# A minibinder at the strand edge of a thioesterase domain

A methionine projects from a helix beside an exposed β-strand in the target, a thioesterase domain-containing protein from Oceanospirillaceae. A 70-residue minibinder closed around it with a strand and a helix of its own. All structures and binding effects described here were computed rather than measured, and may be mistaken.

Target sequence: MNCNQLTDFLADVYPQFEGQVTEVTTDYALLRQPVDNSHLRPGGTVSGPTMMALADVALYVAILSRIGPEALTVTTDFTCHFLNKPAADAALVAKATLLKLGKRLVIGEVELYSEGQDSPVAHVVGTYSVPPRR

Starting binder: SRLTARMRPVTIDDKQYVTFEFTDDNGTYEFIFDKDGDVVYASRRNEAYTFALFFARELFFLFSPFLFFR

A model of the two together, with the target as the first chain:
């Protein structure tokens, strides 16, 4: 699936998504999400859950770009390491890559950035289950 | 001073739960949420518990479409 197909699919199955799919290649998927006050924790930095949610969508997009519109693909393990404080005045950028694309098991990783920064603010590894085709 | 969060859905006796771990320099906080977002287990209760619980509840809200309805 390409960016336009994935954008339309996300609008159907996850209408609460506040970002956009900016690029999809065979090597990665790239997403961008604007940051506003609803994404900030007390103290004015982007919340961990906001970062993790974008990373989960990024991996979902990366998976569906390879296997098609499998809406029942589910997260089975999701681990996030917070590396640097995110900027409150920049969008979040997520770059997702797949490490293993099996029939039932997919493993991928995400680097999260505050837009315009070279060092990631978080790193994610996610494991996903793909339903059997029947 | 590194922080780690881990989330995993689990099914026990056909009921769906979510386990959540938050790890900081002081150790690990563990929670289990039912499908409605209610806490059914918490491993620790101290001053950092409130932060970890708030974090876990926000995460549950954001991830629930992907854990139970995907």
């Amino acid at each position: 699936m390409n960016c336009n197909q994935l954008t339309d699919f996300l609008a159907d199955v996850y209408p609460q998504f506040e970002g956009q799919v900016t690029e999809v290649t065979t090597d990665y998927a790239l997403l961008r999400q604007p940051v506003d006050n609803s994404h900030l924790r007390p103290g004015g930095t982007v919340s961990g859950p906001t970062m993790m949610a974008l990373a989960d969508v990024a991996l979902y997009v990366a998976i569906l770009s390879r296997i098609g519109p499998e809406a029942l693909t589910v997260t089975t393990d999701f681990t996030c390491h917070f590396l640097n404080k995110p900027a409150a005045d920049a969008a979040l950028v997520a770059k997702a890559t797949l490490l293993k694309l099996g029939k039932r098991l997919v493993i991928g990783e995400v680097e999260l950035y505050s837009e315009g920064q070279d060092s990631p603010v978080a790193h994610v590894v996610g494991t996903y289950s793909v339903p059997p085709r029947r | 001073s590194r922080l780690t969060a881990r989330m995993r859905p689990v099914t026990i006796d056909d009921k769906q739960y979510v386990t959540f771990e938050f790890t900081d320099d002081n150790g690990t906080y563990e929670f289990i949420f039912d499908k409605d977002g209610d806490v059914v287990y918490a491993s620790r209760r101290n001053e950092a518990y409130t932060f970890a619980l708030f974090f876990a509840r926000e995460l549950f809200f954001l991830f629930s479409p992907f854990l139970f309805f995907r």

At the outset, the binder's first strand ran along target residues T75 to F82, making backbone hydrogen bonds to F78, C80 and F82. Its helix laid F55, L59 and F63 against the target methionine, M52, while binder F66 met target Y14, V57 and Y60. Each new design was compared with the best so far, called the working design.

## L3->F/A5->L

The binder bearing L3->F/A5->L was predicted to underperform the starting design. Both strand positions kept their contacts, the first with target F82 and the second with M52 and C80. The extra bulk may have fitted poorly, but the contacts showed no clear cause.

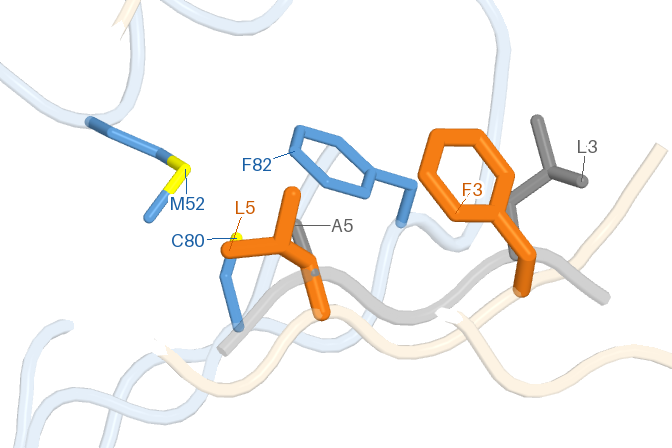
L3->F/A5->L beside target M52, C80 and F82, with old side chains gray, new ones orange and target residues blue. These views use one predicted model apiece and draw its polar contacts as dashes; the description keeps to bonds found in a majority of the models.

## R6->N/F55->Y

R6->N/F55->Y was expected to weaken the complex. On the binder strand, N6 exchanged a salt bridge to target D77 for hydrogen bonds to D77, T79 and the F78 backbone, while T4 lost its bond to target H81. On the helix, the more polar Y55 still met target G48 and P49 but left M52 and F82. Either replacement could have been responsible.

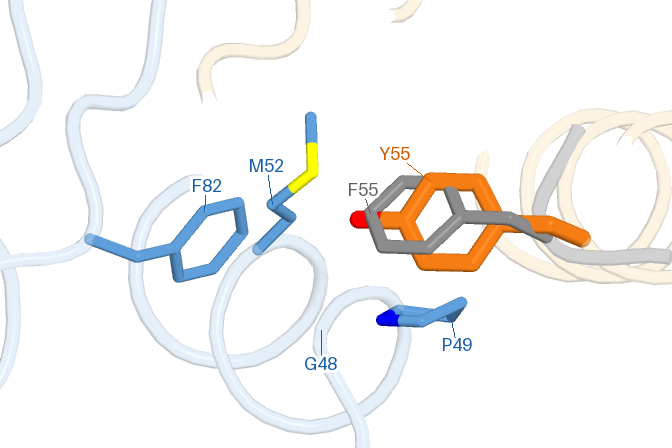
F55->Y with target G48, P49, M52 and F82.

## M7->I

The computed verdict on M7->I was favorable. This strand position kept its backbone bond to target F78 and now also packed against that residue, while binder A5 gained contact with target F82. Isoleucine is β-branched and favors extended strands, which may have steadied the pairing. This became the working design.

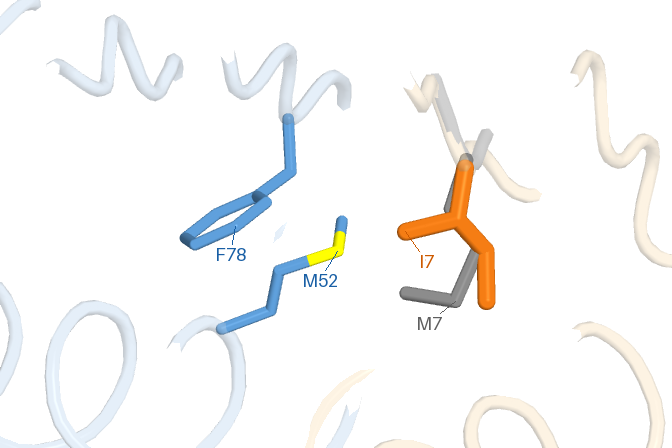
M7->I with target M52 and F78.

## F63->N

The design carrying F63->N fell behind the working design in the prediction. From the binder helix, F63 had covered target M52, D56 and F78, whereas asparagine only grazed Y14 and Q16. New contacts elsewhere, including a hydrogen bond from binder S64 to target D56, apparently could not replace that nonpolar cover.

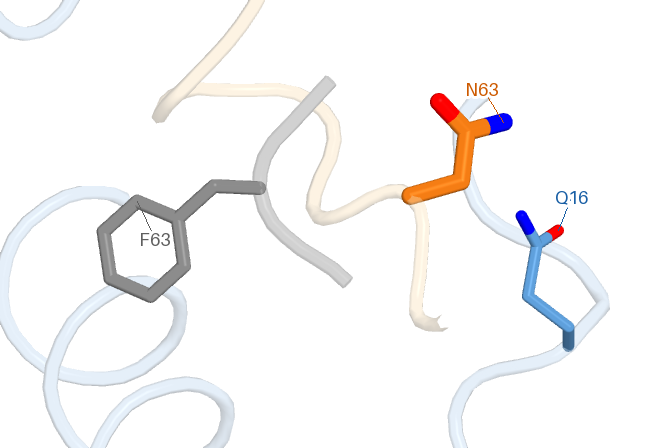
F63->N near target Q16, with the old binder superimposed on the new pose.

## F66->V

A weaker complex was expected from F66->V. Near the end of the binder helix, F66 had lain against target Y14, D56, V57 and Y60 and made a backbone hydrogen bond to T75. Valine retained only Y14, which binder P65 ceased to touch. It was probably too short to span this surface.

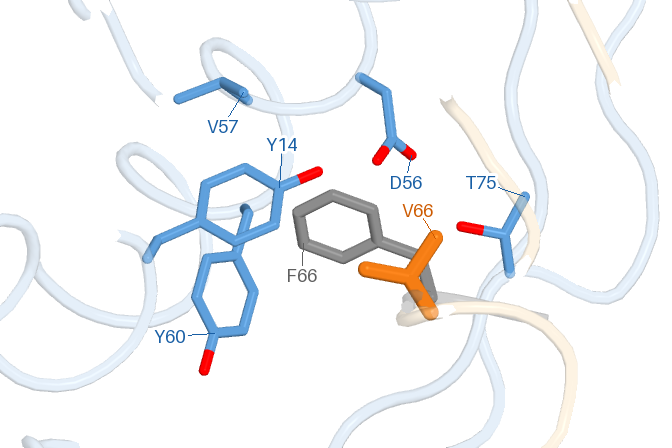
F66->V with target Y14, D56, V57, Y60 and T75.

## R6->Y/F63->N/F66->R

Modelling judged R6->Y/F63->N/F66->R severely detrimental. The binder could not be placed reliably on the target, so its new contacts were unknown. Removing the salt bridge to target D77 together with two interface rings plausibly left too little to anchor it.

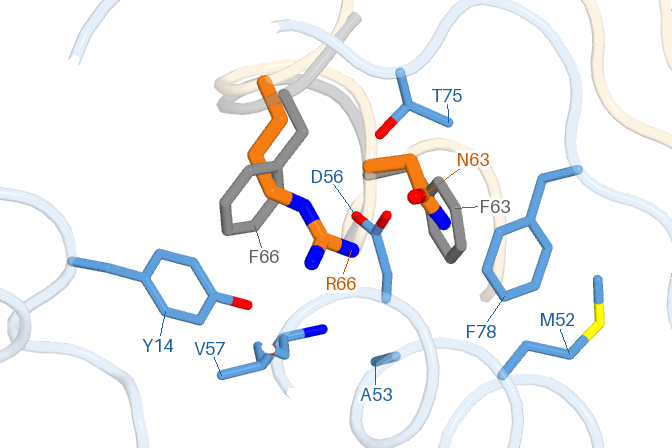
F63->N/F66->R overlaid on the earlier design's pose, with target Y14, M52, D56, V57 and F78.

## R6->Q/L62->W

The binder bearing R6->Q/L62->W was predicted to perform like the working design. Binder Q6 replaced the salt bridge with hydrogen bonds to target D77 and T79. On the helix, W62 left target P49, kept A53, reached Q16 and V57, and hydrogen-bonded to D56. Binder F63, P65 and F66 lost some packing, so gains and losses may have cancelled. Neither replacement was kept.

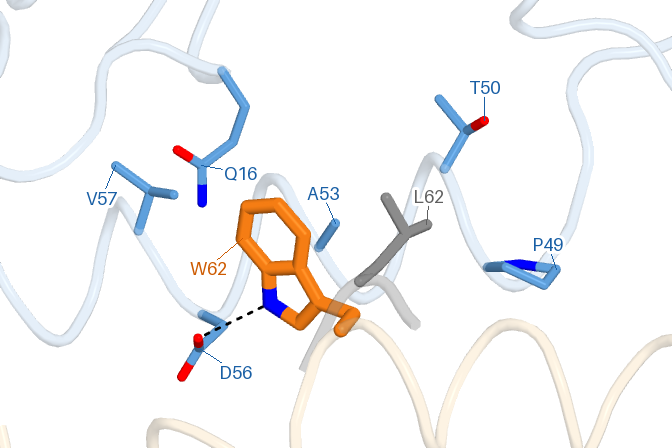
L62->W with target Q16, P49, A53, D56 and V57.

## P9->T/F68->G

P9->T/F68->G was expected to strengthen the complex. Binder P9 had rested against target T76, whereas T9 formed a backbone hydrogen bond with it, and binder I7 gained target M52. Loop position 68 only brushed target V74 before and after. Threonine supplies the backbone NH that proline lacks, making longer strand pairing a plausible explanation, although neither replacement was tested alone. Both entered the working design.

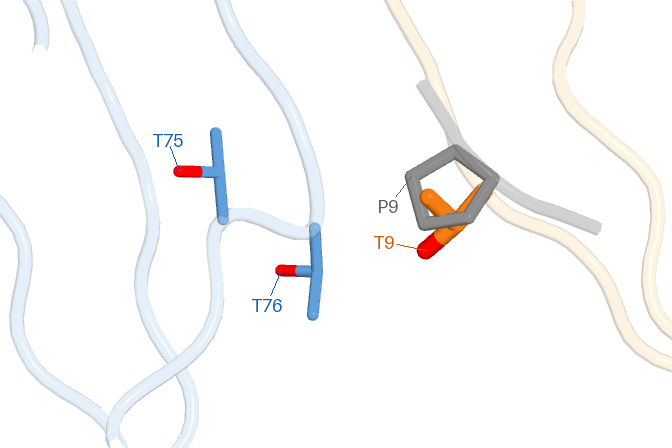
P9->T with target T75 and T76.

## G68->M

G68->M was computed to be detrimental. The methionine in the binder loop settled against target V74, and binder L67 reached target T75, but binder I7 and F63 lost target M52 and A53, respectively. The peripheral gain may have come at the expense of the central fit, and glycine stayed.

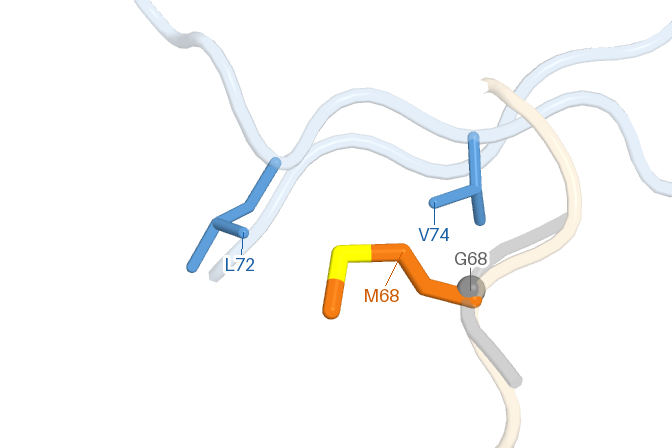
G68->M with target L72 and V74.

## T9->Q/F66->Y

The design with T9->Q/F66->Y was predicted to fall far short of the working design. Binder Q9 preserved the backbone bond to target T76. Y66, however, lay against target Y14 and Q16, giving up D56, V57, Y60 and the bond to T75. The contacts suggested that the displaced ring mattered more, though this pair could not establish it.

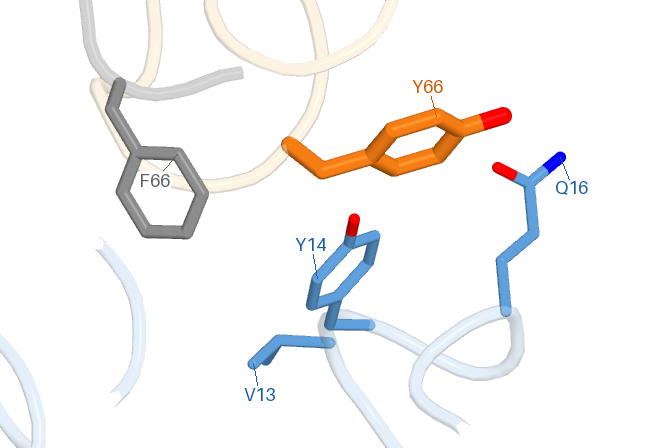
F66->Y with target V13, Y14 and Q16, the old binder superimposed on the new pose.

## F63->A

F63->A was expected to weaken the complex greatly. The ring had contacted target M52, A53, D56 and F78, while alanine scarcely reached D56, and binder I7 also lost target M52. A methyl group probably left a hollow where the target's helix and strand meet.

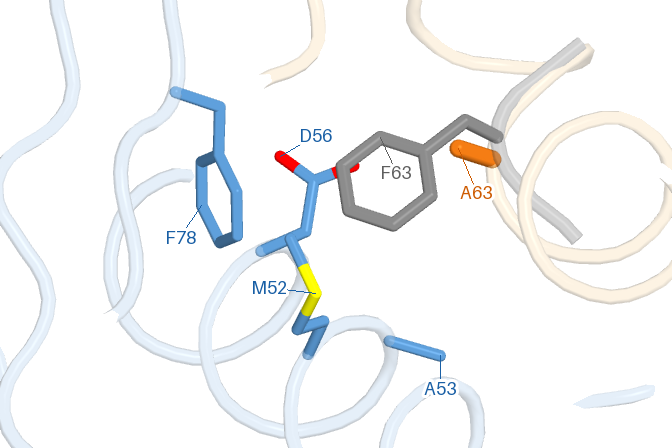
F63->A with target M52, A53, D56 and F78.

## R2->H/F51->Y/F69->L

The prediction for R2->H/F51->Y/F69->L came out beneficial. Binder loop position 2 still only skimmed target F82, helix position 51 went from no lasting contact to grazing target R41, and loop position 69 had no steady partner in either form. Elsewhere, binder F63 and L67 gained target T75, while I7 lost target M52 and F63 lost target A53. These shifts did not clearly explain the gain. All three replacements were carried forward.

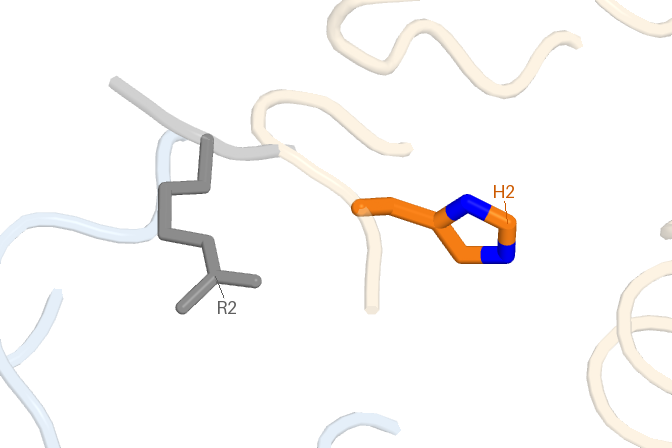
R2->H with the old binder superimposed on the new pose and no target residue near enough to draw.

## A52->L/R57->K/F63->M

The binder bearing A52->L/R57->K/F63->M roughly matched the working design in the prediction. Binder helix positions 52 and 57 made no lasting target contact before or after. M63 held target D56 and F78 but released M52 and T75. A long nonpolar side chain seemed able to stand in for the ring, at least in this combination. The working design was unchanged.

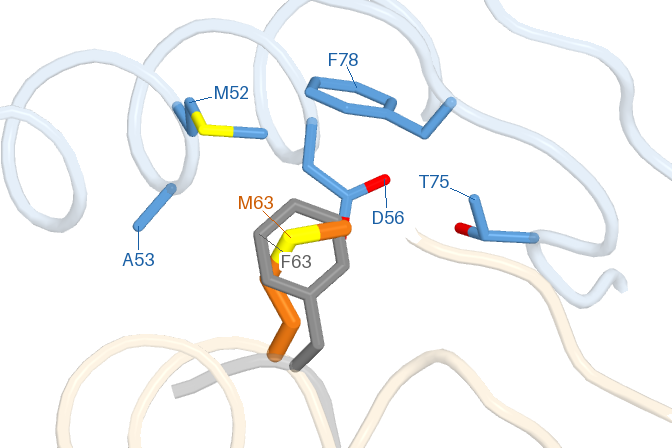
F63->M with target M52, A53, D56, T75 and F78.

## L3->R/L59->R

A much weaker complex was expected from L3->R/L59->R. On the binder strand, R3 kept the backbone bond to target F82 but brought its positive charge near target R41. On the helix, R59 lost leucine's contacts with target P49 and M52. The binder shifted, and its E58 and L62 also left target P49. Charge repulsion and lost nonpolar packing may both have contributed.

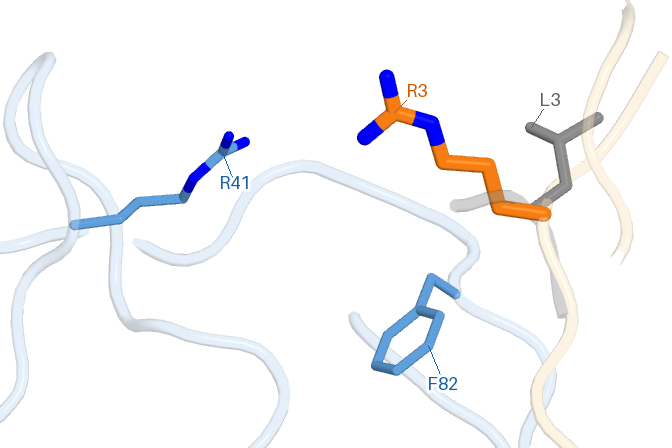
L3->R with target R41 and F82.

## L3->N/P65->Q

Modelling found L3->N/P65->Q strongly detrimental. Binder N3 still paired with target F82, and Q65 still touched target Y14, so the contacts did not account for the loss. Asparagine's low strand preference or the removal of proline's backbone constraint might have played a part.

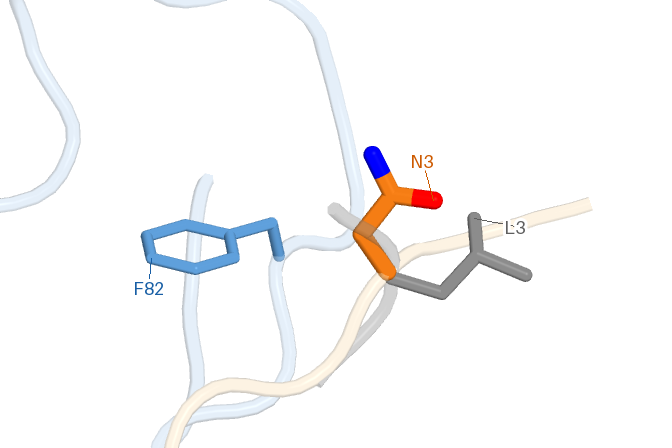
L3->N with target F82.

## F66->Y

The binder bearing F66->Y alone was predicted to underperform the working design by a wide margin. Tyrosine retained target Y14, D56 and the backbone bond to T75, but lost V57 and Y60. Binder F63 and L67 also came away from target T75. The added hydroxyl probably could not be accommodated where the unsubstituted ring had sat.

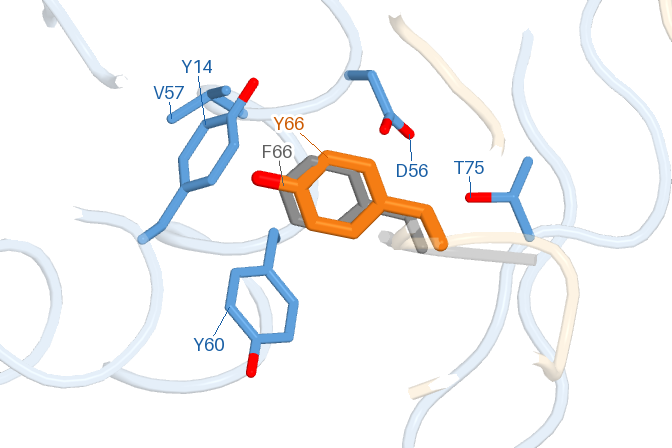
F66->Y with target Y14, D56, V57, Y60 and T75.

## R57->K

R57->K was expected to leave the complex essentially unchanged. Neither side chain engaged the target steadily from this binder helix position, and the positive charge was conserved. The replacement was not adopted.

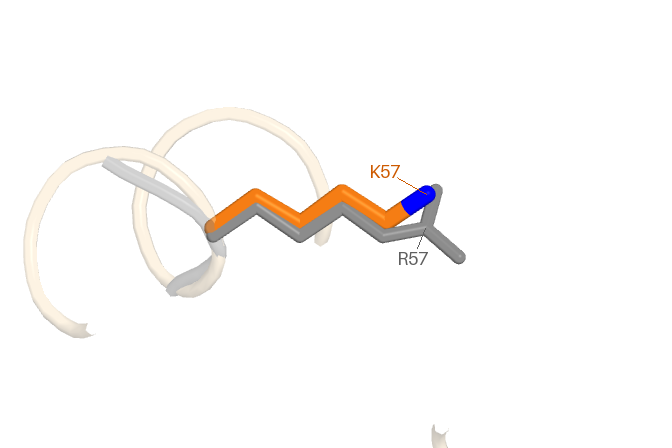
R57->K, with no target residue near enough to draw.

## The final design and what the target wants

The best design combined R2->H/M7->I/P9->T/F51->Y/F68->G/F69->L. It was predicted to bind far better than the start, with a confidently modelled interface.

Final binder: SHLTARIRTVTIDDKQYVTFEFTDDNGTYEFIFDKDGDVVYASRRNEAYTYALFFARELFFLFSPFLGLR

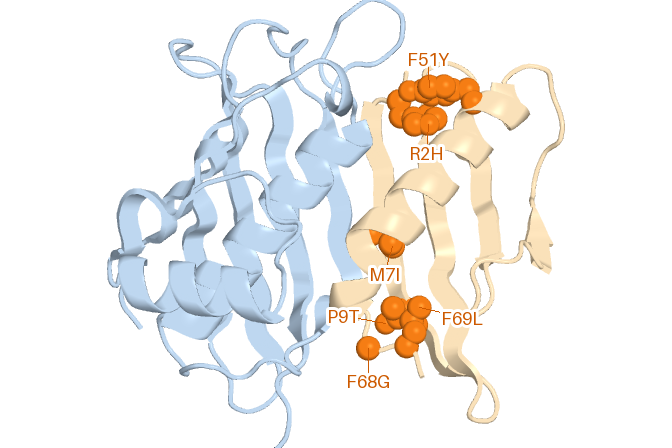
The final complex, with the target pale blue, the binder pale orange and side chains that differ from the start as orange spheres.

The predictions favored a binder strand whose positions 3, 5, 7 and 9 paired with the backbone of target F82, C80, F78 and T76. Isoleucine was preferred to methionine at 7, and threonine at 9 belonged to a favorable pair. L3 and A5 were best retained, although their alternatives appeared only in combinations. Binder R6 supplied a salt bridge to target D77, but glutamine was tolerated there alongside W62.

On the binder helix, the predictions favored nonpolar F55, L59 and L62 over the target surface around P49 and M52, a large nonpolar residue at 63 reaching target F78, and phenylalanine at 66 against target Y14, V57 and Y60. They argued against alanine or asparagine at 63, valine or tyrosine at 66, and methionine in place of glycine at 68. On the evidence of one paired replacement, they also disfavored arginine at 3, near target R41, together with arginine in the nonpolar patch at 59.